# Substitutions in an antibody Fv against filamentous hemagglutinin

The target was a filamentous hemagglutinin family outer membrane protein from Pseudomonadota, possibly a single domain of it.

Target sequence: MLKRLGDGFYEQRLIREQVVALTGQRYLDGYSNDEEQFKALMDAGIAFGKQYNLTPGVALTAEQMALLTGDIVWLVNTTVTLPDGSTQTVQVPQVYARVKTR

Starting Fv, numbered sequentially along each chain: VH: EVQLVESGGGLVQPGGSLRLSCAASGFDVLINPIHWVRKAPGKGLEWVARILPLVPTTRYADSVKGRFTISADTSKNTAYLQMNSLRAEDTAVYYCSREDLDTDEPFDYWGQGTLVTVSS VL: DIQMTQSPSSLSASVGDRVTITCRASQDISNYLAWYQEKPGKAPKLLIYSASSLQSGVPSRFSGSRSGTDFTLTISSLQPEDFATYYCQQDYRAPLTFGQGTKVEIK

Predicted starting complex, target first:
Amino acid sequence: MLKRLGDGFYEQRLIREQVVALTGQRYLDGYSNDEEQFKALMDAGIAFGKQYNLTPGVALTAEQMALLTGDIVWLVNTTVTLPDGSTQTVQVPQVYARVKTR
Amino acid sequence: EVQLVESGGGLVQPGGSLRLSCAASGFDVLINPIHWVRKAPGKGLEWVARILPLVPTTRYADSVKGRFTISADTSKNTAYLQMNSLRAEDTAVYYCSREDLDTDEPFDYWGQGTLVTVSS
Amino acid sequence: DIQMTQSPSSLSASVGDRVTITCRASQDISNYLAWYQEKPGKAPKLLIYSASSLQSGVPSRFSGSRSGTDFTLTISSLQPEDFATYYCQQDYRAPLTFGQGTKVEIK
């Protein structure tokens, strides 16, 4: 069994990891620390999911991503394989960043 | 006990390919990033690549982008570095190391290193 | 890319000396700076993370500090096992970058 994704610090770092992968920077424009970024993106994801009646745990489709007006985090059910060969389903926070225009 | 063991180094011609392995124990590769860092003769440390399988995410240094691929097999708790189109400047000792996301510690454990030599 | 500039490139010191190594980042990196020790034939060893946090198992004679973009590793009383090469490294922004290293030699 995976370690509990914990007290929020690990989840903040998962989100930061994705932001760095997308942008090279720890924070998207408008955020200055892990907690601020985590809360804002999670809140935006909840609002987006409610607005479009999205199914919890299901990754966004290309059509749904096209509806984004801002960056969000969305929890996606992910099946993972552990070192002992067993599998688990865990909710992984996924960053969906809107492509910036000039 | 956390341990990382590299393997797969050796002598290869320019333009050749080699795959390095990083066998991990004492932690899950799935949830803690694995990095490759190299040290060329007479030079300092250079970061090469990073993988976090859970998401997943990968990142590469510009010097290897397009030529190297980092991957992982979580069922074997092992990360890999596939190195293609090798050049003389890729000659180095290659280390794998762990980043601990739980404590946000960079490179807290390192393997012993494996030597890659690229020469004609 | 963020460049990490270490000073000095090398130094000679005696057992018991206070040794100071500096590292300057080319832009703000907050406290996302680590220090490593490397000995010949051995993998690097993490000493300090987050600019000033001492890694478990590292002797208290090692300490780190930050002033803006200037970072310092201090060895309060150099021991025979401390003769090595030291690297700073930032993980604030990709790509991760190391300083060029500082070799500490016996005088």

All structures and changes in binding were computed, not measured.

## Round 1: heavy L30D/L52F/L54A/L101N

Here heavy L30D/L52F/L54A/L101N sharply lowered predicted binding. The leucines had covered the target's V80 (heavy L30), E17 (heavy L52), Y10, L14 and V92 (heavy L54), and Y10 again (heavy L101). The variant could not be placed reliably, so its contacts were unknown, but losing so much nonpolar surface was a plausible cause.

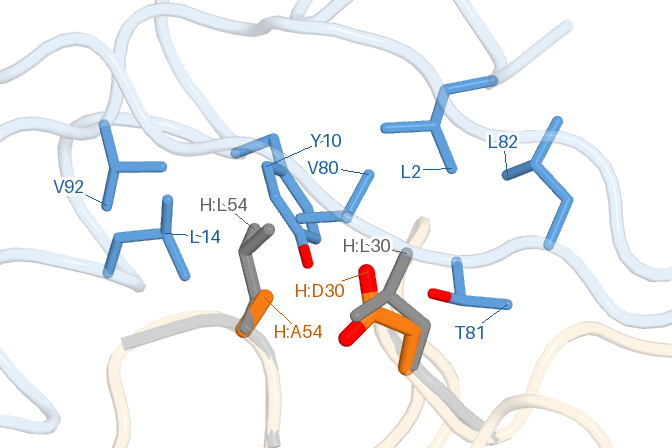
Heavy L54A and L30D, laid onto the earlier pose near target Y10, L14, V80 and V92, with old side chains gray, new ones orange and target residues blue. In every panel, a dashed line is a polar contact in that particular model; the discussion ignores those that don't recur across predictions.

## Round 2: heavy T57S/D104N

Adding heavy T57S/D104N was predicted to make binding much weaker. Heavy T57 had hydrogen-bonded to target E17 and touched A21, while heavy D104 formed salt bridges with target R13 and R16. Again no dependable pose emerged. Asparagine lacks aspartate's charge and serine lacks threonine's methyl, and either loss could have mattered.

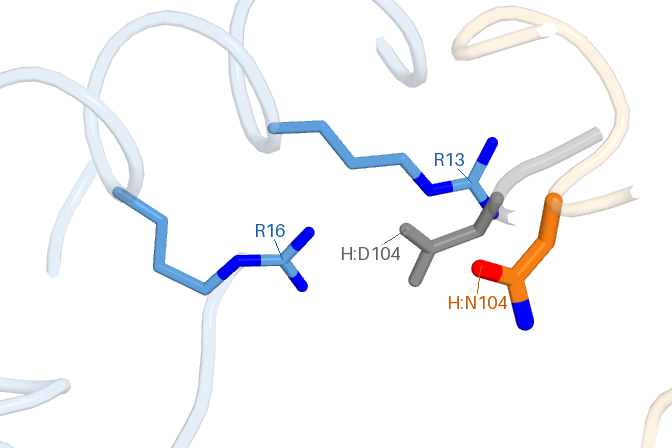
Heavy D104N with target R13 and R16.

## Round 3: heavy D102E, light A94S

Heavy D102E with light A94S brought a predicted gain in affinity and became the running best. The longer glutamate in CDR-H3 kept the backbone hydrogen bond to target R13 and also reached target Y10, a possible source of the gain. Light S94 preserved alanine's main-chain bond with target G24.

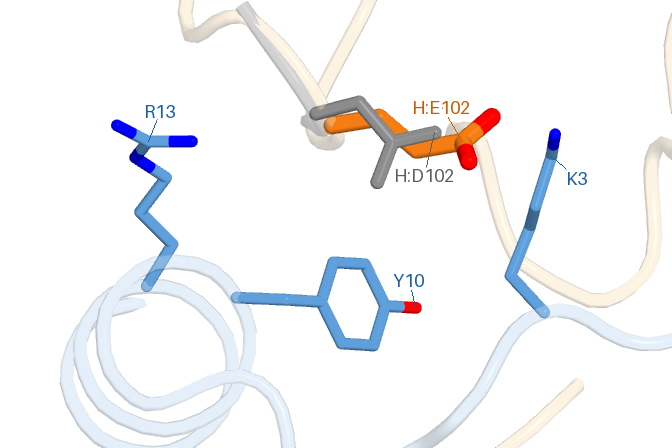
Heavy D102E with target K3, Y10 and R13.

## Round 4: heavy D28T, light Y32W

Here heavy D28T with light Y32W kept predicted binding about level, and neither was retained. Threonine rested on target P83 as aspartate had, and tryptophan took over tyrosine's place against target R26. The larger ring found no new partner.

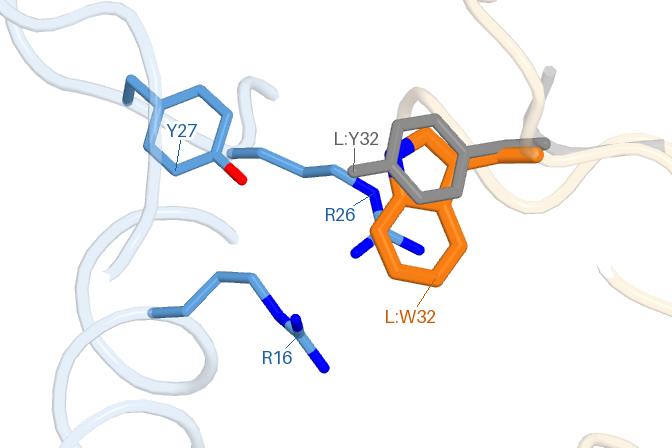
Light Y32W with target R16, R26 and Y27.

## Round 5: heavy D28M/F107L

Adding heavy D28M/F107L was expected to tighten binding, and this variant became the running best. In CDR-H1, methionine replaced a charged group against target P83, arguably a better match for proline's nonpolar ring. Heavy 107 had no lasting target contact before or after, though an indirect contribution remained possible.

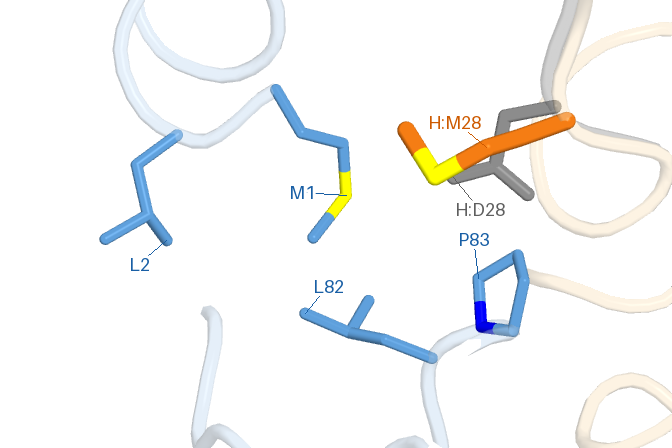
Heavy D28M with target M1, L2, L82 and P83.

## Round 6: heavy I31L/L52M/L54A/V55Y

Variant heavy I31L/L52M/L54A/V55Y showed a large predicted loss in affinity. Heavy L31 added packing on target L5 and Y10, and heavy M52 stayed on target E17. Heavy Y55 spread over target L14, Q18 and V92 but lost the backbone bond to Q94. Heavy A54 gave up leucine's hydrophobic patch and only grazed target L5, and light S94 lost its bond to target G24. The new contacts apparently could not repay these losses.

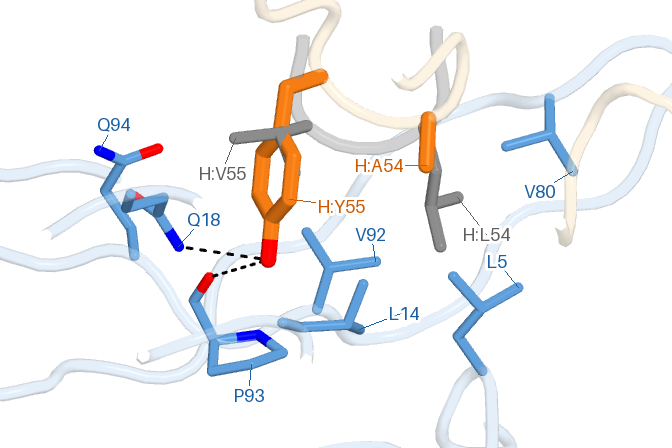
Heavy V55Y and L54A with target L5, L14, Q18, V92 and Q94.

## Round 7: heavy I31G/P106I

Here heavy I31G/P106I reduced predicted binding and was dropped. Glycine kept the backbone bond to target Y10, and heavy 106 had no stable contact in either form. Elsewhere, heavy D104 stopped packing against target R13. Introducing glycine and removing proline can both loosen loops, which may have contributed.

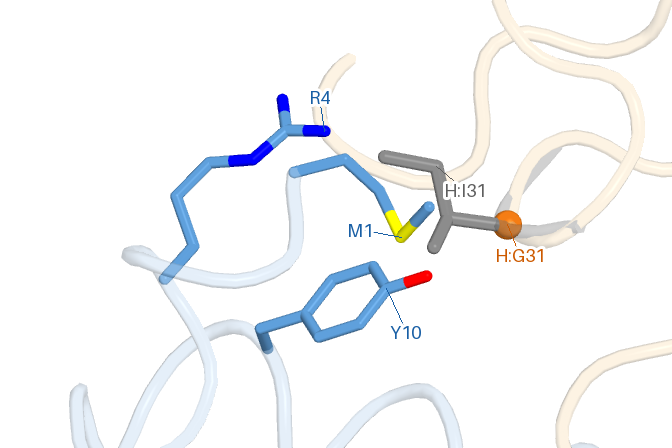
Heavy I31G with target M1, R4 and Y10.

## Round 8: heavy M28T/V55I

Adding heavy M28T/V55I was predicted to weaken binding. Heavy I55 retained valine's contacts with target Q18 and Q94 and added L14, whereas the short heavy T28 scarcely reached target P83. That lost packing seemed the likelier cost, and the running best stood.

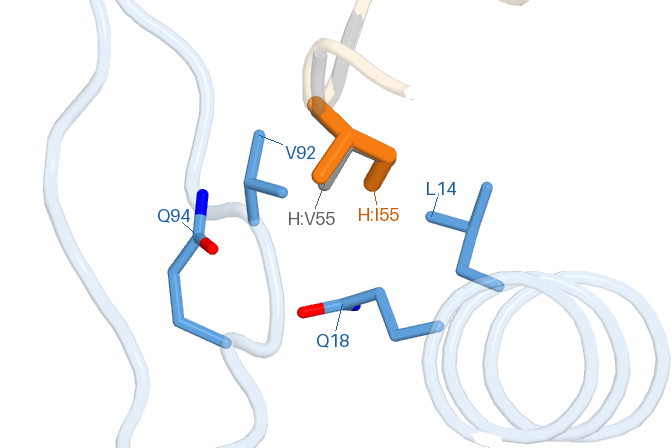
Heavy V55I with target L14, Q18, V92 and Q94.

## Round 9: heavy L101Y, light Y92I

Heavy L101Y with light Y92I gave a predicted loss in affinity. Heavy Y101 kept leucine's contacts with target Y10 and R13 and added a hydrogen bond to E17. Light I92 still lay against target R26, though without an aromatic ring. The contacts alone did not explain the decline.

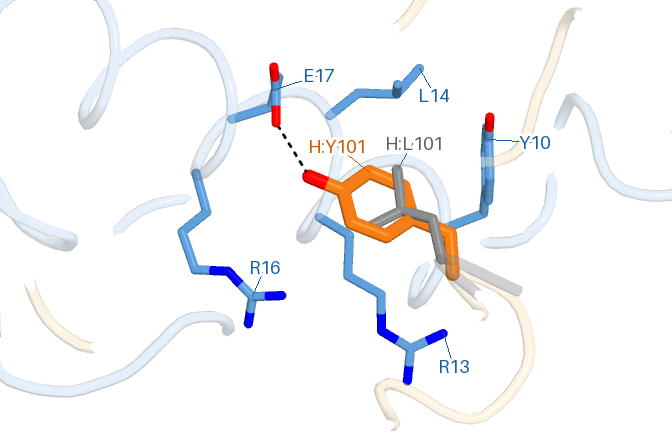
Heavy L101Y with target Y10, R13 and E17.

## Round 10: heavy M28W/R59Y/D104W, light D91E

Here heavy M28W/R59Y/D104W with light D91E greatly lowered predicted binding. Heavy W28 added target L82 to its P83 contact, and light E91 kept the backbone bond to target R26. However, heavy Y59 lost the salt bridge to target E17, and heavy W104 lost the one to target R16. Hydrogen bonds to target Q94 and Q25 also disappeared. Aromatic bulk seemed a poor replacement for paired charges.

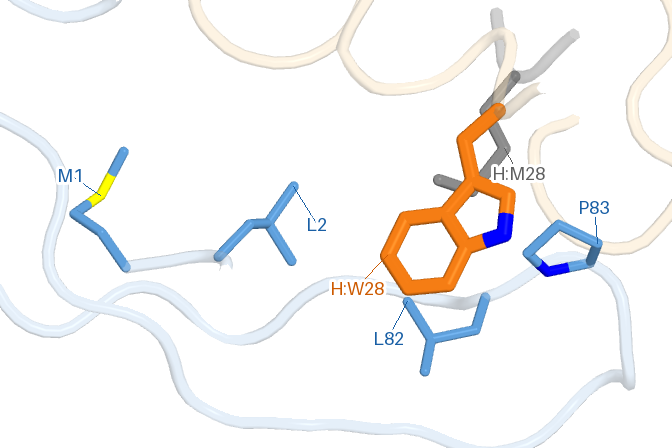
Heavy M28W with target M1, L2, L82 and P83.

## Round 11: heavy N32D/E99A/D104E/P106I

Adding heavy N32D/E99A/D104E/P106I was expected to strengthen binding, making this the running best. Heavy 32, previously without a steady partner, formed a salt bridge with target R4, as did the unchanged heavy D100. Where heavy D104 had by then bridged only target R16, the longer glutamate bridged R13, R16 and R26, despite lying near the like-charged target D34. Heavy 99 and 106 still made no lasting contact. Better pairing with the arginines probably helped, but no substitution was isolated.

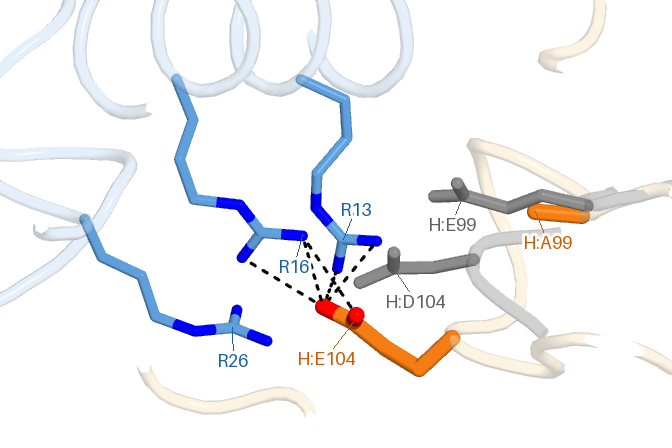
Heavy D104E and E99A with target R13, R16 and R26.

## Round 12: heavy T58V/E102M

Variant heavy T58V/E102M showed little change in predicted affinity and was not kept. Heavy 58 only brushed target A21 either way. Heavy M102 preserved packing on target R4, F9 and Y10 but lost the R4 salt bridge and R13 backbone bond, while light Y92 left target R26. Removing a negative charge near target D7 may have compensated.

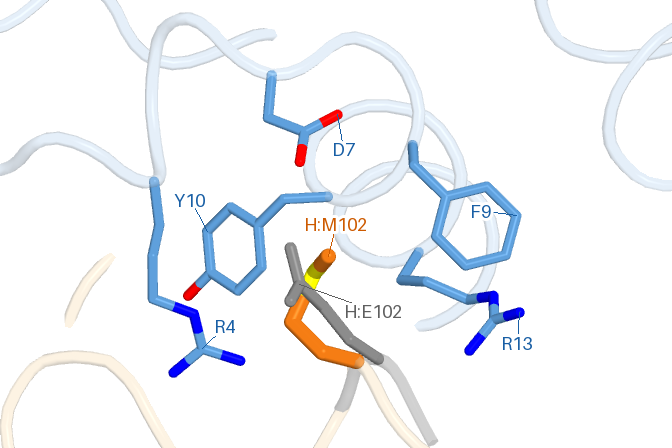
Heavy E102M with target R4, D7, F9, Y10 and R13.

## Round 13: heavy I31A/L101Y, light Y32L/R93K

Here heavy I31A/L101Y with light Y32L/R93K lowered predicted binding. Heavy A31 lost isoleucine's packing on target M1 and R4, and heavy Y101 traded contact with target L14 for a hydrogen bond to E17. Light L32 stayed on target R26, but light K93 lost the hydrogen bond to target Q25. Light D91's salt bridge to target R26 also broke, so the cost may have been widely shared.

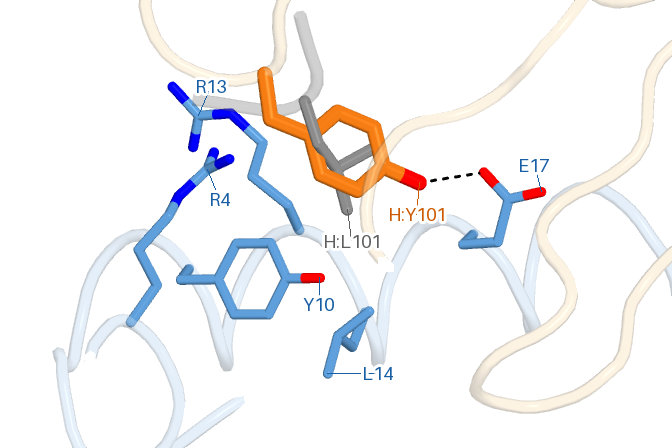
Heavy L101Y with target Y10, R13, L14 and E17.

## Round 14: heavy E102D, light L33F

Adding heavy E102D and light L33F was predicted to make little difference, and the running best remained. Aspartate still bridged target R4 but lost the packing on R4, F9 and Y10 and the backbone bond to R13. Light 33 had no steady target contact. Glutamate's extra reach thus seemed dispensable in this background, tempering the reading of round 3.

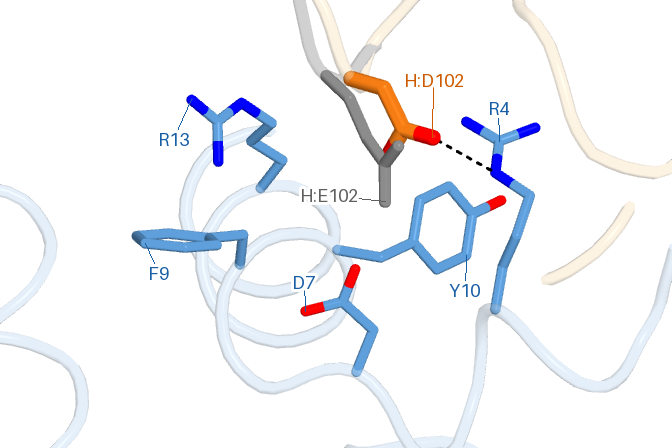
Heavy E102D with target R4, D7, F9, Y10 and R13.

## Round 15: heavy V55L, light Y92N

Heavy V55L with light Y92N left predicted affinity about unchanged and was set aside. Leucine added target L14 and E17 to valine's contacts, while heavy L101 withdrew from that same L14. Light N92 lost tyrosine's packing and backbone bond at target R26. Gains and losses may have cancelled.

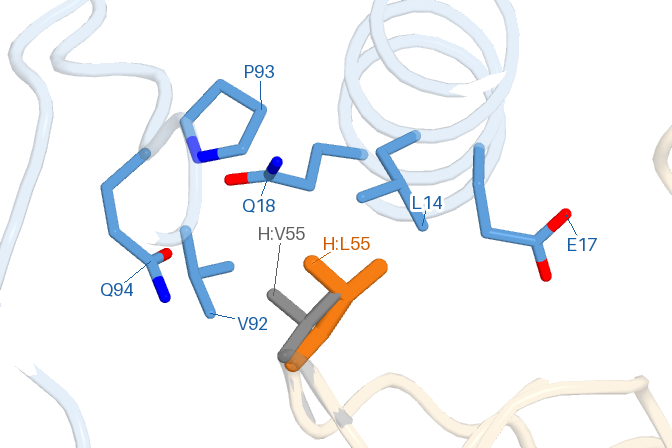
Heavy V55L with target L14, E17, Q18 and Q94.

## Round 16: heavy M28D/I31E

Here heavy M28D/I31E weakened predicted binding. Both positions lost contact with target M1, although heavy D28 still touched target P83. Heavy E31 lay against target R4 without forming a salt bridge. These positions apparently suited nonpolar side chains better than additional acids.

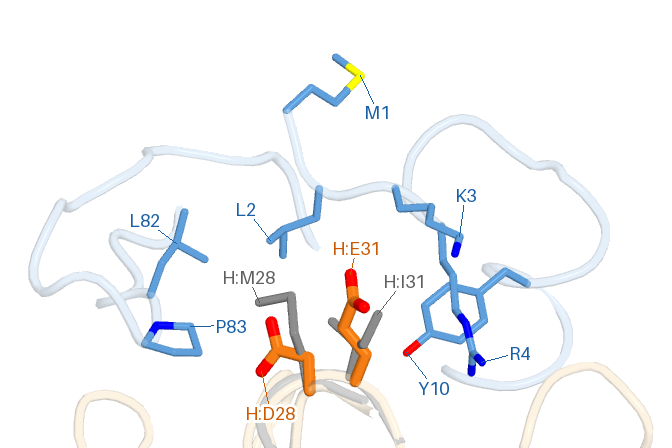
Heavy I31E and M28D with target M1, R4, Y10 and P83.

## Round 17: heavy V55I, light R93Y

Adding heavy V55I and light R93Y was expected to leave binding much the same, and neither was adopted. Heavy I55 reached target L14 and E17, again as heavy L101 left L14. Light Y93 packed against target Q25 instead of hydrogen-bonding to it, and light Y32 gained a hydrogen bond to target R26. This tolerance of isoleucine supported suspecting heavy M28T in round 8.

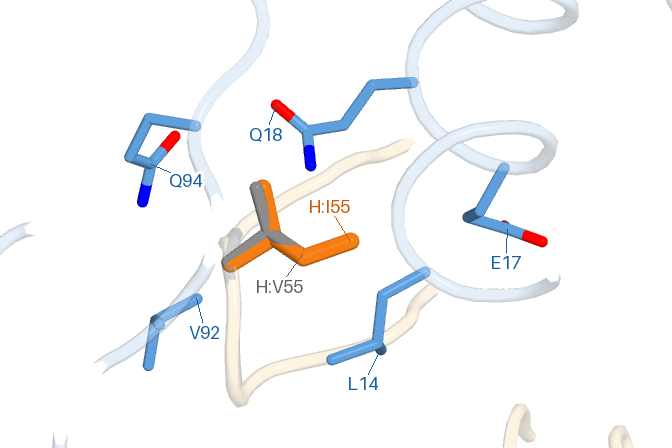
Heavy V55I with target L14, E17, Q18 and Q94.

## Round 18: heavy L52M/L101R, light Y32A/S94D

Heavy L52M/L101R with light Y32A/S94D produced a large predicted loss in affinity. Heavy M52 spread from target E17 onto Y10, R13 and L14, but heavy R101 kept only target Y10, perhaps repelled by R13. Light A32 left target R26, and light D94 lost the main-chain bond to target G24. The salt bridges from heavy D32 to target R4 and heavy R59 to target E17 also vanished.

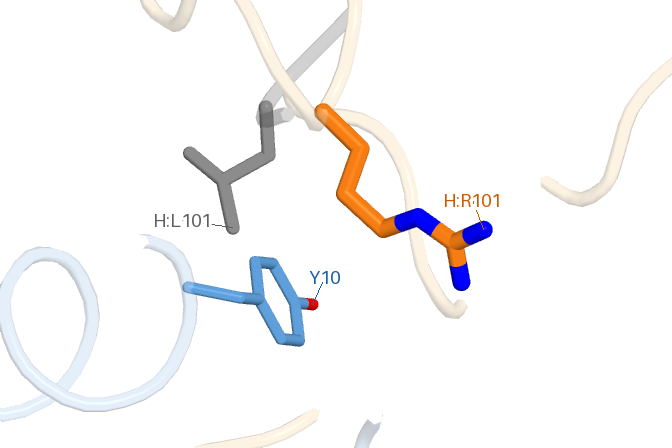
Heavy L101R with target Y10, the old binder laid onto the new pose.

## The overall best design

The round 11 design was the overall best, with a confidently modelled interface and much stronger predicted binding than the start. It carried heavy D28M/N32D/E99A/D102E/D104E/P106I/F107L and light A94S.

Final sequence: VH: EVQLVESGGGLVQPGGSLRLSCAASGFMVLIDPIHWVRKAPGKGLEWVARILPLVPTTRYADSVKGRFTISADTSKNTAYLQMNSLRAEDTAVYYCSRADLETEEILDYWGQGTLVTVSS VL: DIQMTQSPSSLSASVGDRVTITCRASQDISNYLAWYQEKPGKAPKLLIYSASSLQSGVPSRFSGSRSGTDFTLTISSLQPEDFATYYCQQDYRSPLTFGQGTKVEIK

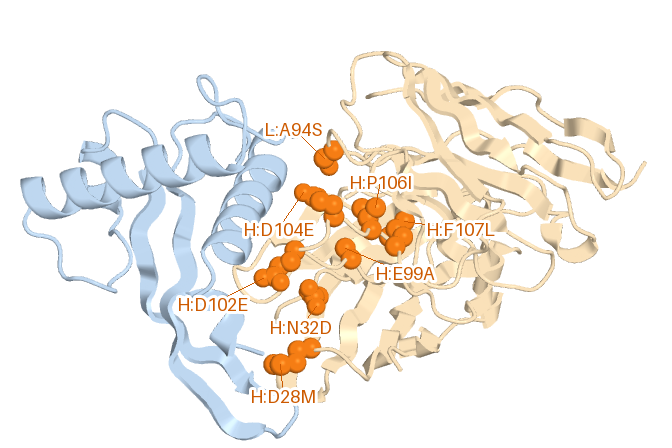
The whole final complex, with the target pale blue, the binder pale orange and side chains that differ from the start as orange spheres.

## What this target wants from a binder

The predictions favored acids facing the target's arginines: heavy D32 and D100 at R4, heavy E104 at R13, R16 and R26, and light D91 at R26. Target E17 took the opposite charge, from heavy R50 and R59, plus a hydrogen bond from heavy T57.

They also favored nonpolar side chains at heavy 28 and 31 over target M1 and P83, and leucines at heavy 54 and 101 around target L14. The best design held target G24 to R26 through light Y32, Y92, R93 and S94. Heavy 55 tolerated valine, leucine or isoleucine, and heavy 102 accepted either acid or methionine.

Because substitutions always came in groups, the warnings are inferences. The predictions argued against shrinking heavy 31 or 54, placing acids at heavy 28 and 31, replacing heavy L101 with a polar or charged residue, and removing the charge at heavy 59 or 104.